The target is an ABC transporter ATPase from Cytophagia.

Target sequence: MFISFDQITPGARLWVYQASRALTTAEASAIETAIRPALESWAAHGHPLLASAQVVNNRFLLLAVDEGAGLPSGCSIDSSVHTVQAIGQQLSRDGEPVDFMDRSATYLAADGSVQALPLPAIKAAVADGTLTPDTPVFNTLIKTKADYLSQWQVPAQSTWLKRYFFQTAVR

Starting binder sequence: MTVEELLKRLKEIDKESPHKSEIEIQKILQEDLASVEDEVIIEAIKRFNKHNGLVFEFDEEDDGAFLKYDKRKRLNQ

The two are predicted to dock like this:
């Protein structure tokens, strides 16, 4: 059952899907429209699930579930992955789908744009000063709506990226 | 975290994998390994995979930023 993202509880469990490229405003709206029927059909253990979705920063699909009366099963979560990837196929450009399982490090550049570093590029970006411990990054590993409201953009050292600033044994 | 501690953690994650989606497992691994040295990760997966098959893979091109877990390989073993 779908409700608006503003209405879902702060305690709602959150999944972040990061798109492999920036999305237009029209694509963001199309994603939110396309995901809604799947969310409206969700139930777990005979209990209705309240769910929501929102595209933020033209790159991230937030999927939220209120686990109040029931917990979503692994099958329900796997169904959401399938639905999101099917939407990515519909958004293909030049035969390239949008991959919502992208794992690039995403940061806020000095000009206010969202930039992405593929995983192989992160060490070089740290070495040349593009990525520093204080660089604002998007915290895609957050687990609740409350975390989104308070910890969405945080210093890189506060996230999994800390591994690139504190591993002193490797040269 | 020591090799033995990480090995125990990998066993826990593998044991719980039938009840978790691929995206959930990937996020757990990325968060849990963020403070772990690459040498510890490499040795722990070597020990785990010796007895359990090639379930975890360290990708050297990514400098271990993401440890690959193949849920389908596990379910087919």
């Amino acid at each position: 059952m779908f409700i608006s993202f503003d209405q879902i509880t702060p305690g709602a469990r959150l999944w972040v899907y990061q798109a492999s490229r920036a999305l237009t405003t029209a694509e963001a709206s199309a994603i939110e429209t396309a995901i809604r029927p799947a969310l409206e059909s969700w139930a777990a253990h005979g209990h209705p699930l309240l769910a929501s979705a929102q595209v933020v920063n033209n790159r991230f699909l937030l999927l939220a579930v209120d686990e109040g009366a029931g917990l979503p099963s692994g099958c329900s979560i796997d169904s959401s992955v399938h639905t999101v990837q099917a939407i990515g196929q519909q958004l293909s450009r030049d035969g390239e789908p949008v991959d919502f399982m992208d794992r690039s490090a995403t940061y806020l550049a000095a000009d206010g744009s969202v930039q992405a570093l593929p995983l192989p590029a992160i060490k070089a970006a740290v070495a040349d000063g593009t990525l520093t411990p204080d660089t604002p990054v998007f915290n895609t590993l957050i687990k609740t709506k409350a975390d989104y409201l308070s910890q969405w953009q945080v210093p890189a050292q506060s996230t999994w990226l800390k591994r690139y600033f504190f591993q002193t044994a490797v040269r | 975290m020591t090799v033995e501690e990480l090995l125990k953690r990998l066993k826990e994650i593998d044991k719980e994998s039938p009840h978790k989606s691929e995206i959930e497992i990937q996020k757990i691994l990325q968060e849990d390994l963020a403070s772990v040295e690459d040498e510890v990760i490499i040795e722990a997966i070597k020990r785990f995979n010796k007895h359990n098959g090639l379930v975890f893979e360290f990708d050297e091109e990514d400098d271990g930023a993401f440890l690959k877990y193949d849920k389908r390989k596990r379910l087919n073993q």

Every structure described here, and every gain, loss or lack of change in binding, is a computational estimate rather than a measurement.

In this binder, K27N is predicted to boost binding greatly. Lys27, on the binder's second helix, lies against target Leu141 and hydrogen-bonds to the backbone of target Val16. Asparagine keeps the Leu141 contact and bonds to target Arg103 instead. Binder Gln30 also gains a bond to that arginine as Gln26 loses one, and binder Ile23 meets target Trp15. A short, neutral amide probably suits the surroundings of Arg103 better than a second positive charge does. This design becomes the parent sequence.

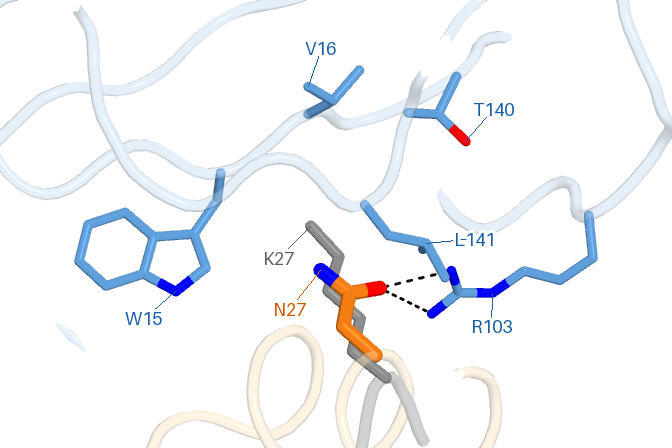
K27N is shown with the old side chain in gray, the new one in orange and target residues, including Val16, Arg103 and Leu141, in blue. These views use one predicted model apiece and draw its polar contacts as dashes; the text goes by what most predictions agree on, which may be fewer bonds.

Predicted affinity for the Q30M design stays about the same. Binder Gln30, a helical turn beyond Asn27, hydrogen-bonds to target Arg103 and rests against target Leu141 and Trp160. Methionine touches all three but gives up the bond, while the backbone of binder Val36 gains one to target Gln167. The added packing may roughly repay the lost polar contact, and the swap is not kept.

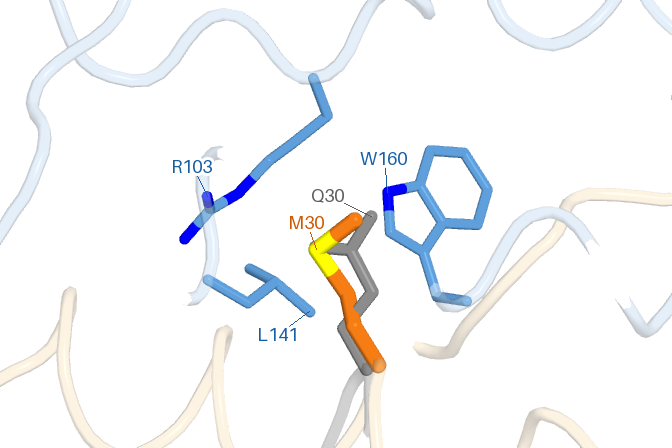
Q30M is shown with target Arg103, Leu141 and Trp160.

The model suggests that N27M+L33D leaves affinity for the target far lower than before. Both positions lie on the binder's second helix, where Asn27 bonds to target Arg103 and the Leu33 backbone bonds to target Arg163. The design cannot be placed reliably on the target, so its contacts are unknown. Removing the amide could hurt, as could replacing leucine with a charged residue that is poor at forming helices, but this design cannot separate the two. Neither swap is retained.

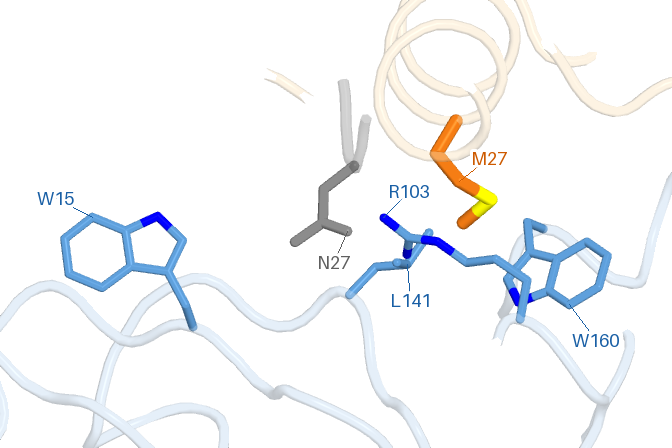
N27M is shown near target Trp15, Arg103, Leu141 and Trp160, with the variant laid onto the earlier design's pose.

D62F and the parent sequence come out about even in predicted binding. Asp62 sits in a binder loop beside target Leu119, and phenylalanine extends that contact to target Pro120, while binder Ala65 comes against target Arg163. An aromatic ring is a plausible partner for leucine and proline, yet the added contacts bring no clear benefit. The parent sequence stays as it is.

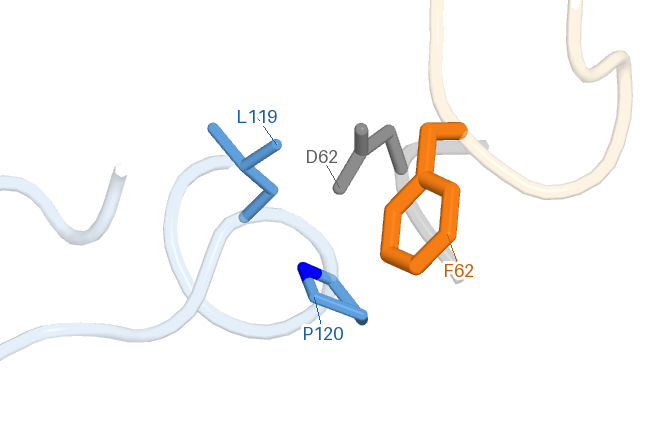
D62F is shown beside target Leu119 and Pro120.

In this binder, L33E sharply reduces computed binding. The backbone of binder Leu33 bonds to target Arg163, and with glutamate there the model finds no dependable bound arrangement. Since glutamate has the same backbone groups, the cause probably lies in the side chain: leucine may help hold the second helix in place, in a setting that tolerates charge poorly. That would also fit the earlier design containing L33D. Leu33 stays.

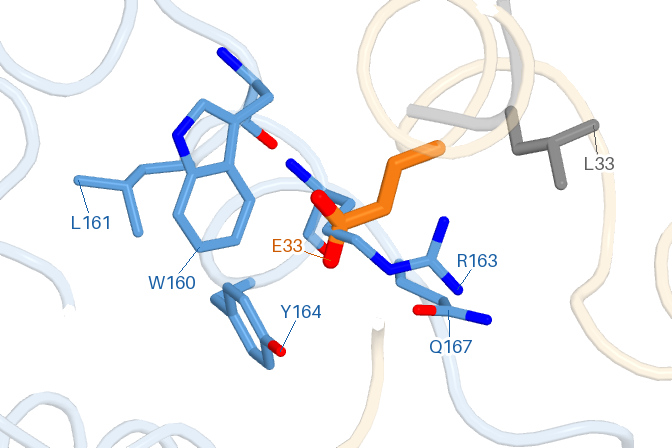
L33E is shown near target Trp160, Arg163 and Tyr164, with the variant superimposed on the earlier design's pose.

Predicted affinity for the V36S design is essentially unchanged. Val36, in the loop after the binder's second helix, only grazes target Arg163 and Gln167, and serine keeps just a faint contact with Arg163. With so little side chain engaged, exchanging a small nonpolar group for a polar one appears to matter little. The swap is not carried forward.

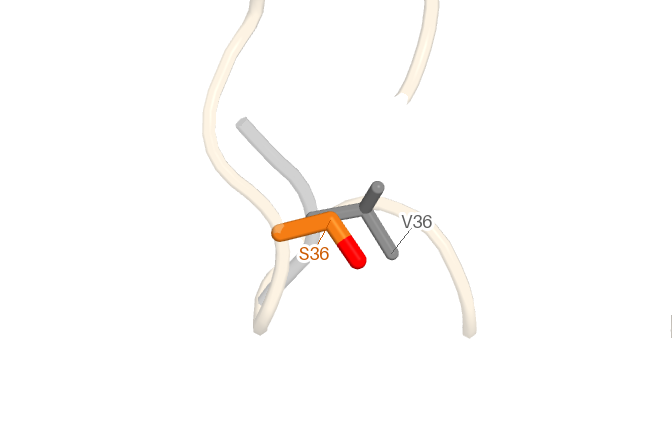
V36S is shown with no target residue close enough to draw.

The model suggests that D63G leaves affinity higher than before. Asp63, on the binder's second strand, lies against target Lys123 and forms a salt bridge with it. Glycine gives up both interactions, and its backbone hydrogen-bonds to target Arg163. Glycine can adopt conformations that other residues find costly, which may let this stretch settle more comfortably against the target. The lost salt bridge may also have been worth little, as is common when water competes for the charges. D63G joins the parent sequence.

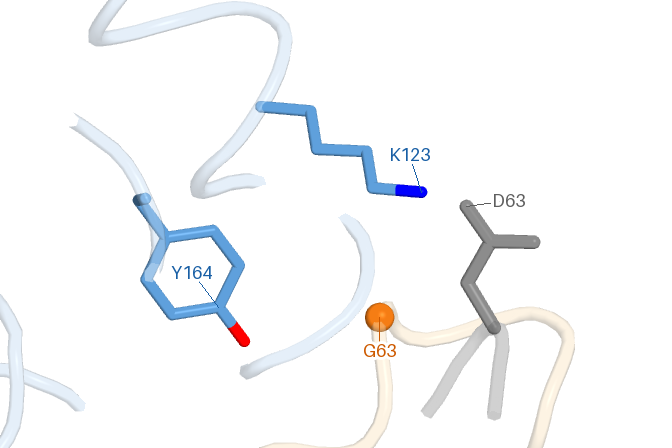
D63G is shown with target Lys123 and Tyr164, with the old binder laid onto the new pose.

Between D62I and the parent sequence, the predicted advantage goes to the new design. By this point binder Asp62 touches target Leu119 and Pro120 and makes a backbone hydrogen bond to target Tyr164, and isoleucine does the same. Elsewhere, binder Gln26 meets target Arg103 and the binder's Glu60 backbone bonds to target Lys123, while binder Gln30, Gly64 and Lys71 lose contacts with target Leu141, Arg163 and Asp78, respectively.

Covering leucine and proline with a hydrocarbon probably costs less than covering them with a carboxylate. Nonpolar character alone may not suffice, however, because phenylalanine makes no clear difference in the earlier parent sequence. Either isoleucine's shape or the glycine now next to it could account for the contrast. D62I is kept.

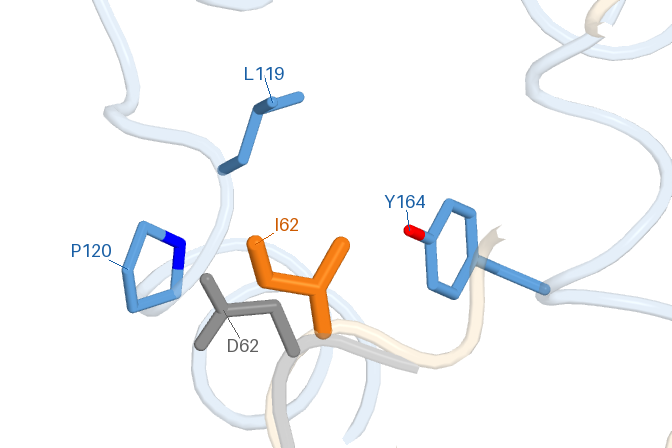
D62I is shown with target Leu119, Pro120 and Tyr164.

In this updated binder, Q30M does not appreciably alter predicted binding. Binder Gln30 now bonds to target Arg103 and leans on target Trp160, whereas methionine lies against both without the hydrogen bond. The exchange of a polar interaction for packing again looks even, and the parent sequence is unchanged.

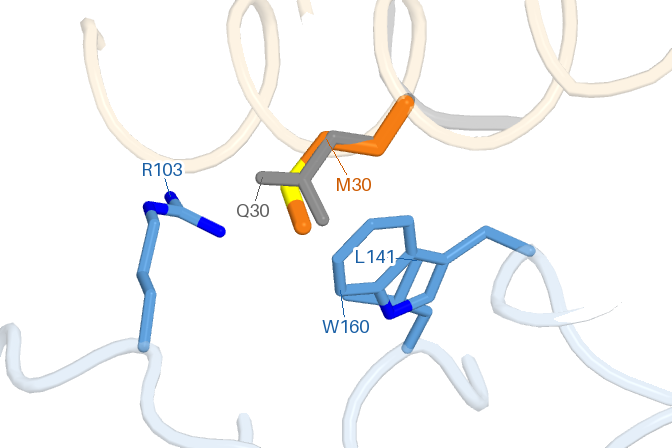
Q30M is shown among target Arg103, Leu141 and Trp160.

Predicted affinity for the E37D design holds about steady. Glu37, in the loop before the binder's third helix, makes only glancing contact with target Gln167, and the shorter aspartate has no lasting contact at all. The swap preserves the charge and removes very little from the interface, which probably explains the result. It is not adopted.

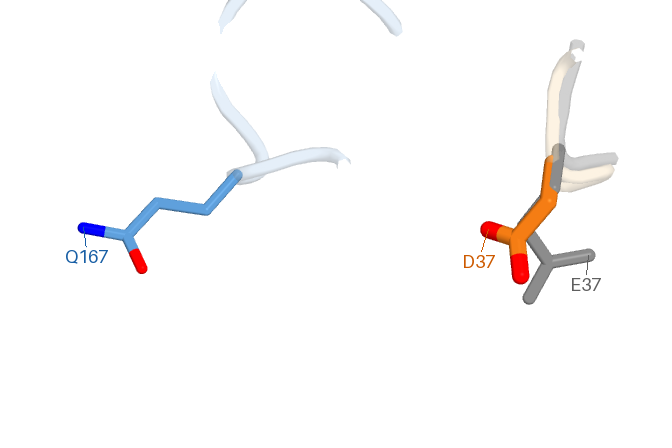
E37D is shown near target Gln167.

According to the model, Q26R+A34S leaves affinity lower than before. On the binder's second helix, Gln26 rests against target Arg103, whereas the new arginine lies against target Met101. Binder Ser34 keeps alanine's contacts with target Trp160 and Lys162. Among several shifts elsewhere, the backbone bonds from binder Glu60 and Ile62 to target Lys123 and Tyr164 disappear, and one forms from binder Gly64 to target Arg163.

The added positive charge may be unwelcome beside target Arg103, and serine is both more polar than alanine and less favorable in a helix. Either swap could be responsible, and both are dropped.

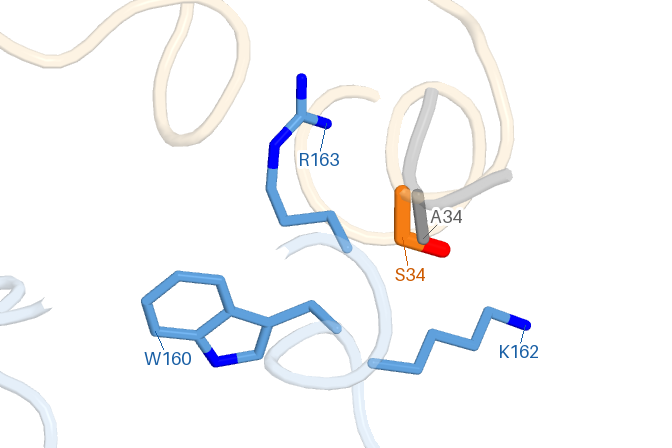
A34S is shown with target Trp160, Lys162 and Arg163.

Between F58R and the parent sequence, predicted binding favors the parent by a wide margin. Phe58, on the binder's first strand, only brushes target Arg163, and arginine makes no stable contact with the target. Further along, binder Glu60, Ile62 and Gly63 lose their backbone bonds to target Lys123, Tyr164 and Arg163, although the second helix gains some packing. The pattern suggests that the ring supports the binder's own fold and so positions the following loop. Phe58 stays.

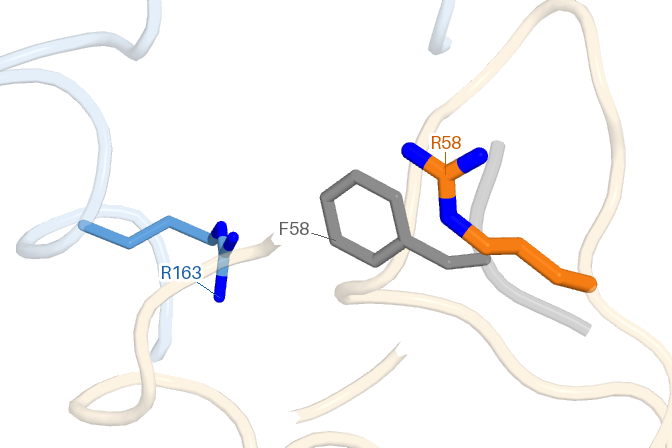
F58R is shown near target Arg163.

In this binder, Q30M+G64L boosts predicted binding. Gly64, on the binder's second strand, has no consistent contact with the target, while leucine reaches both target Leu119 and Trp160. Binder Met30 again replaces the hydrogen bond to target Arg103 with packing and stays against Trp160, and the backbone of binder Glu61 gains a bond to target Lys123.

Because Q30M alone is neutral in this same parent sequence, the gain probably depends on Leu64 filling a nonpolar gap between two target helices. Leucine is not tested alone, so methionine may still cooperate with it around the tryptophan. Both swaps enter the parent sequence.

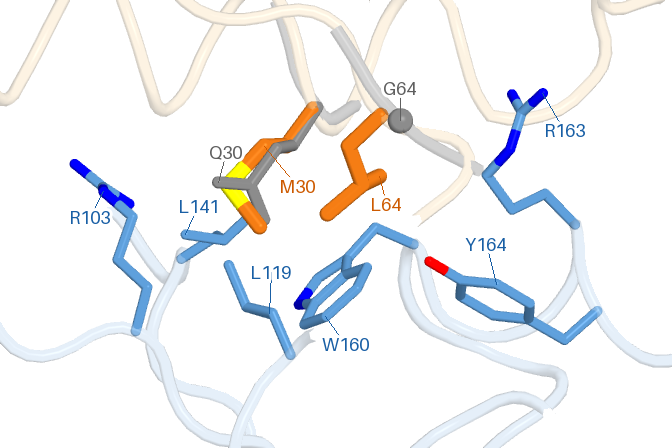
Q30M+G64L is shown with target residues including Arg103, Leu119 and Trp160.

Predicted affinity for the M1G design stays about the same. Met1, at the binder's amino terminus, has only a marginal contact with target Arg171, and glycine has none that persists. This end of the chain seems to contribute little to the interface, and the swap is left out.

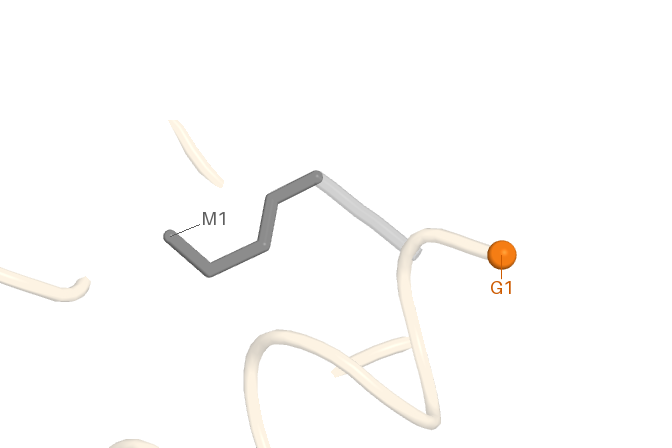
M1G is shown with the old binder laid onto the new pose and no target residue near enough to draw.

The model suggests that F58I leaves affinity far lower than before. Binder Phe58 scarcely reaches target Arg163, and isoleucine does not engage the target. Binder Ile23 gains contact with target Trp15, but backbone bonds are lost from binder Val36 to target Arg163 and from binder Glu60 and Glu61 to target Lys123. Since a nonpolar replacement fares badly too, charge alone is unlikely to explain the arginine result. The size and flat shape of phenylalanine may be what supports the binder's loops, and it remains in place.

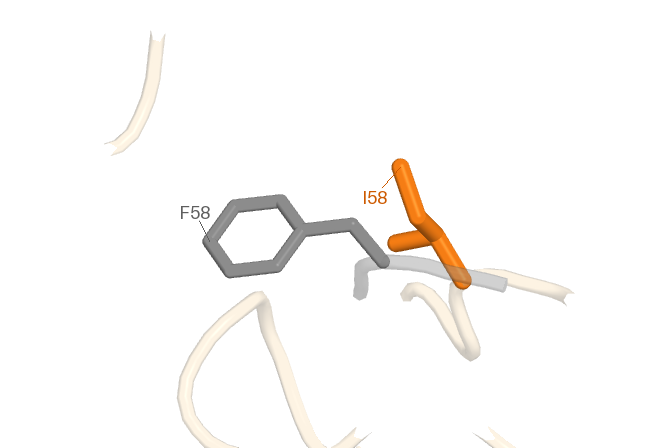
F58I is shown with the old binder superimposed on the new pose and no target residue within drawing distance.

Set against the parent sequence, E37P is roughly a tie in predicted binding. Binder Glu37 now lies against target Val170 and Arg171, while proline only skims target Gln167. Those contacts with the end of the target chain appear dispensable, and the loop seems to accept a rigid residue much as it accepts aspartate. The swap is not kept.

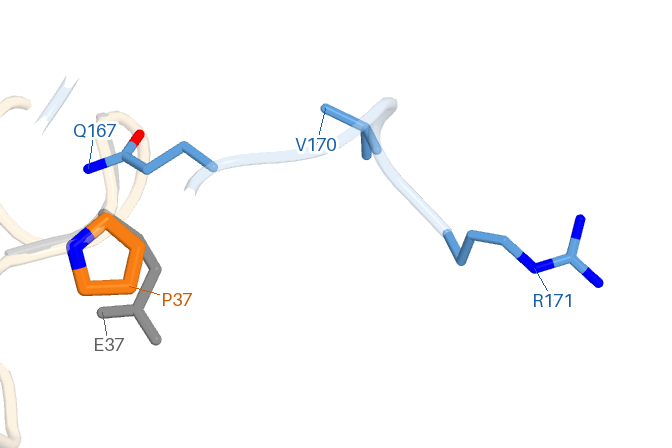
E37P is shown with target Gln167, Val170 and Arg171.

In this binder, N27V is predicted to reduce binding greatly. Binder Asn27 bonds to target Arg103 and touches target Leu141. Valine preserves only the leucine contact, and binder Met30 also loses its contact with Arg103. Valine is close to asparagine in size, but its side chain cannot hydrogen-bond and its branching is awkward in a helix. Taken with the poorer showing of lysine, this points to the bond with Arg103 as the likely value of Asn27, which is retained.

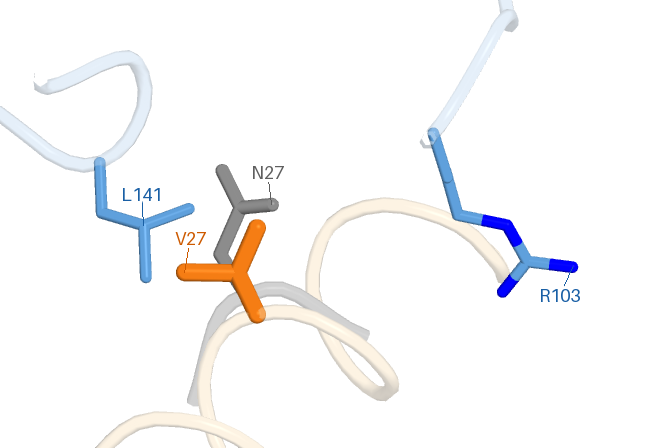
N27V is shown with target Arg103 and Leu141.

The best design overall is K27N+Q30M+D62I+D63G+G64L. Its predicted binding is far better than that of the starting sequence, and its interface is modelled with confidence.

Final binder sequence: MTVEELLKRLKEIDKESPHKSEIEIQNILMEDLASVEDEVIIEAIKRFNKHNGLVFEFDEEIGLAFLKYDKRKRLNQ

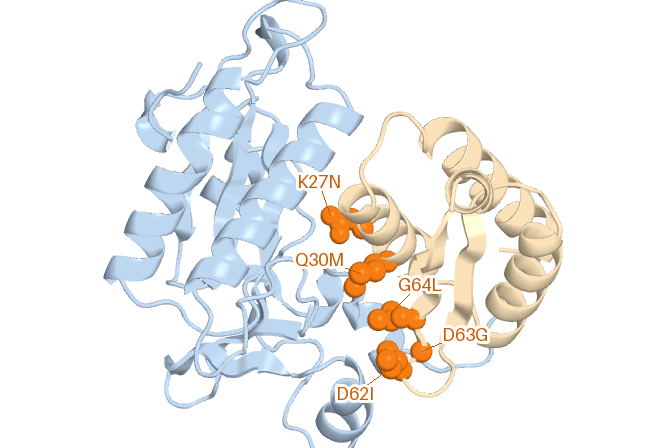
The whole final complex is shown with the target in pale blue, the binder in pale orange and the side chains that differ from the start as orange spheres.

The predictions favor a binder that meets this target with a helix and an adjoining loop and strand. On the helix, the clearest preference is for asparagine at position 27, where a neutral hydrogen-bond acceptor can reach target Arg103 while resting on target Leu141. Position 30 accepts either glutamine or methionine against target Arg103 and Trp160. Binder Ile23 covers target Tyr17, Val81 and Met101, and binder Glu24, Glu31 and, on the next helix, Asp38 form salt bridges with target Arg13, Lys143 and Arg163, respectively, although no swap tests these four positions.

On the binder's loop and strand, the predictions favor isoleucine at 62 against target Leu119 and Pro120, glycine at 63 with its backbone bonded to target Arg163, and leucine at 64, alongside Met30, spanning target Leu119 and Trp160. Binder Leu33 and Phe58 are best preserved, probably because they hold the contacting segments in position, while the swaps tried at 1, 36 and 37 make little difference. The predictions argue against lysine or valine at 27, an acidic residue at 33, arginine or isoleucine at 58, and the combination of arginine at 26 with serine at 34.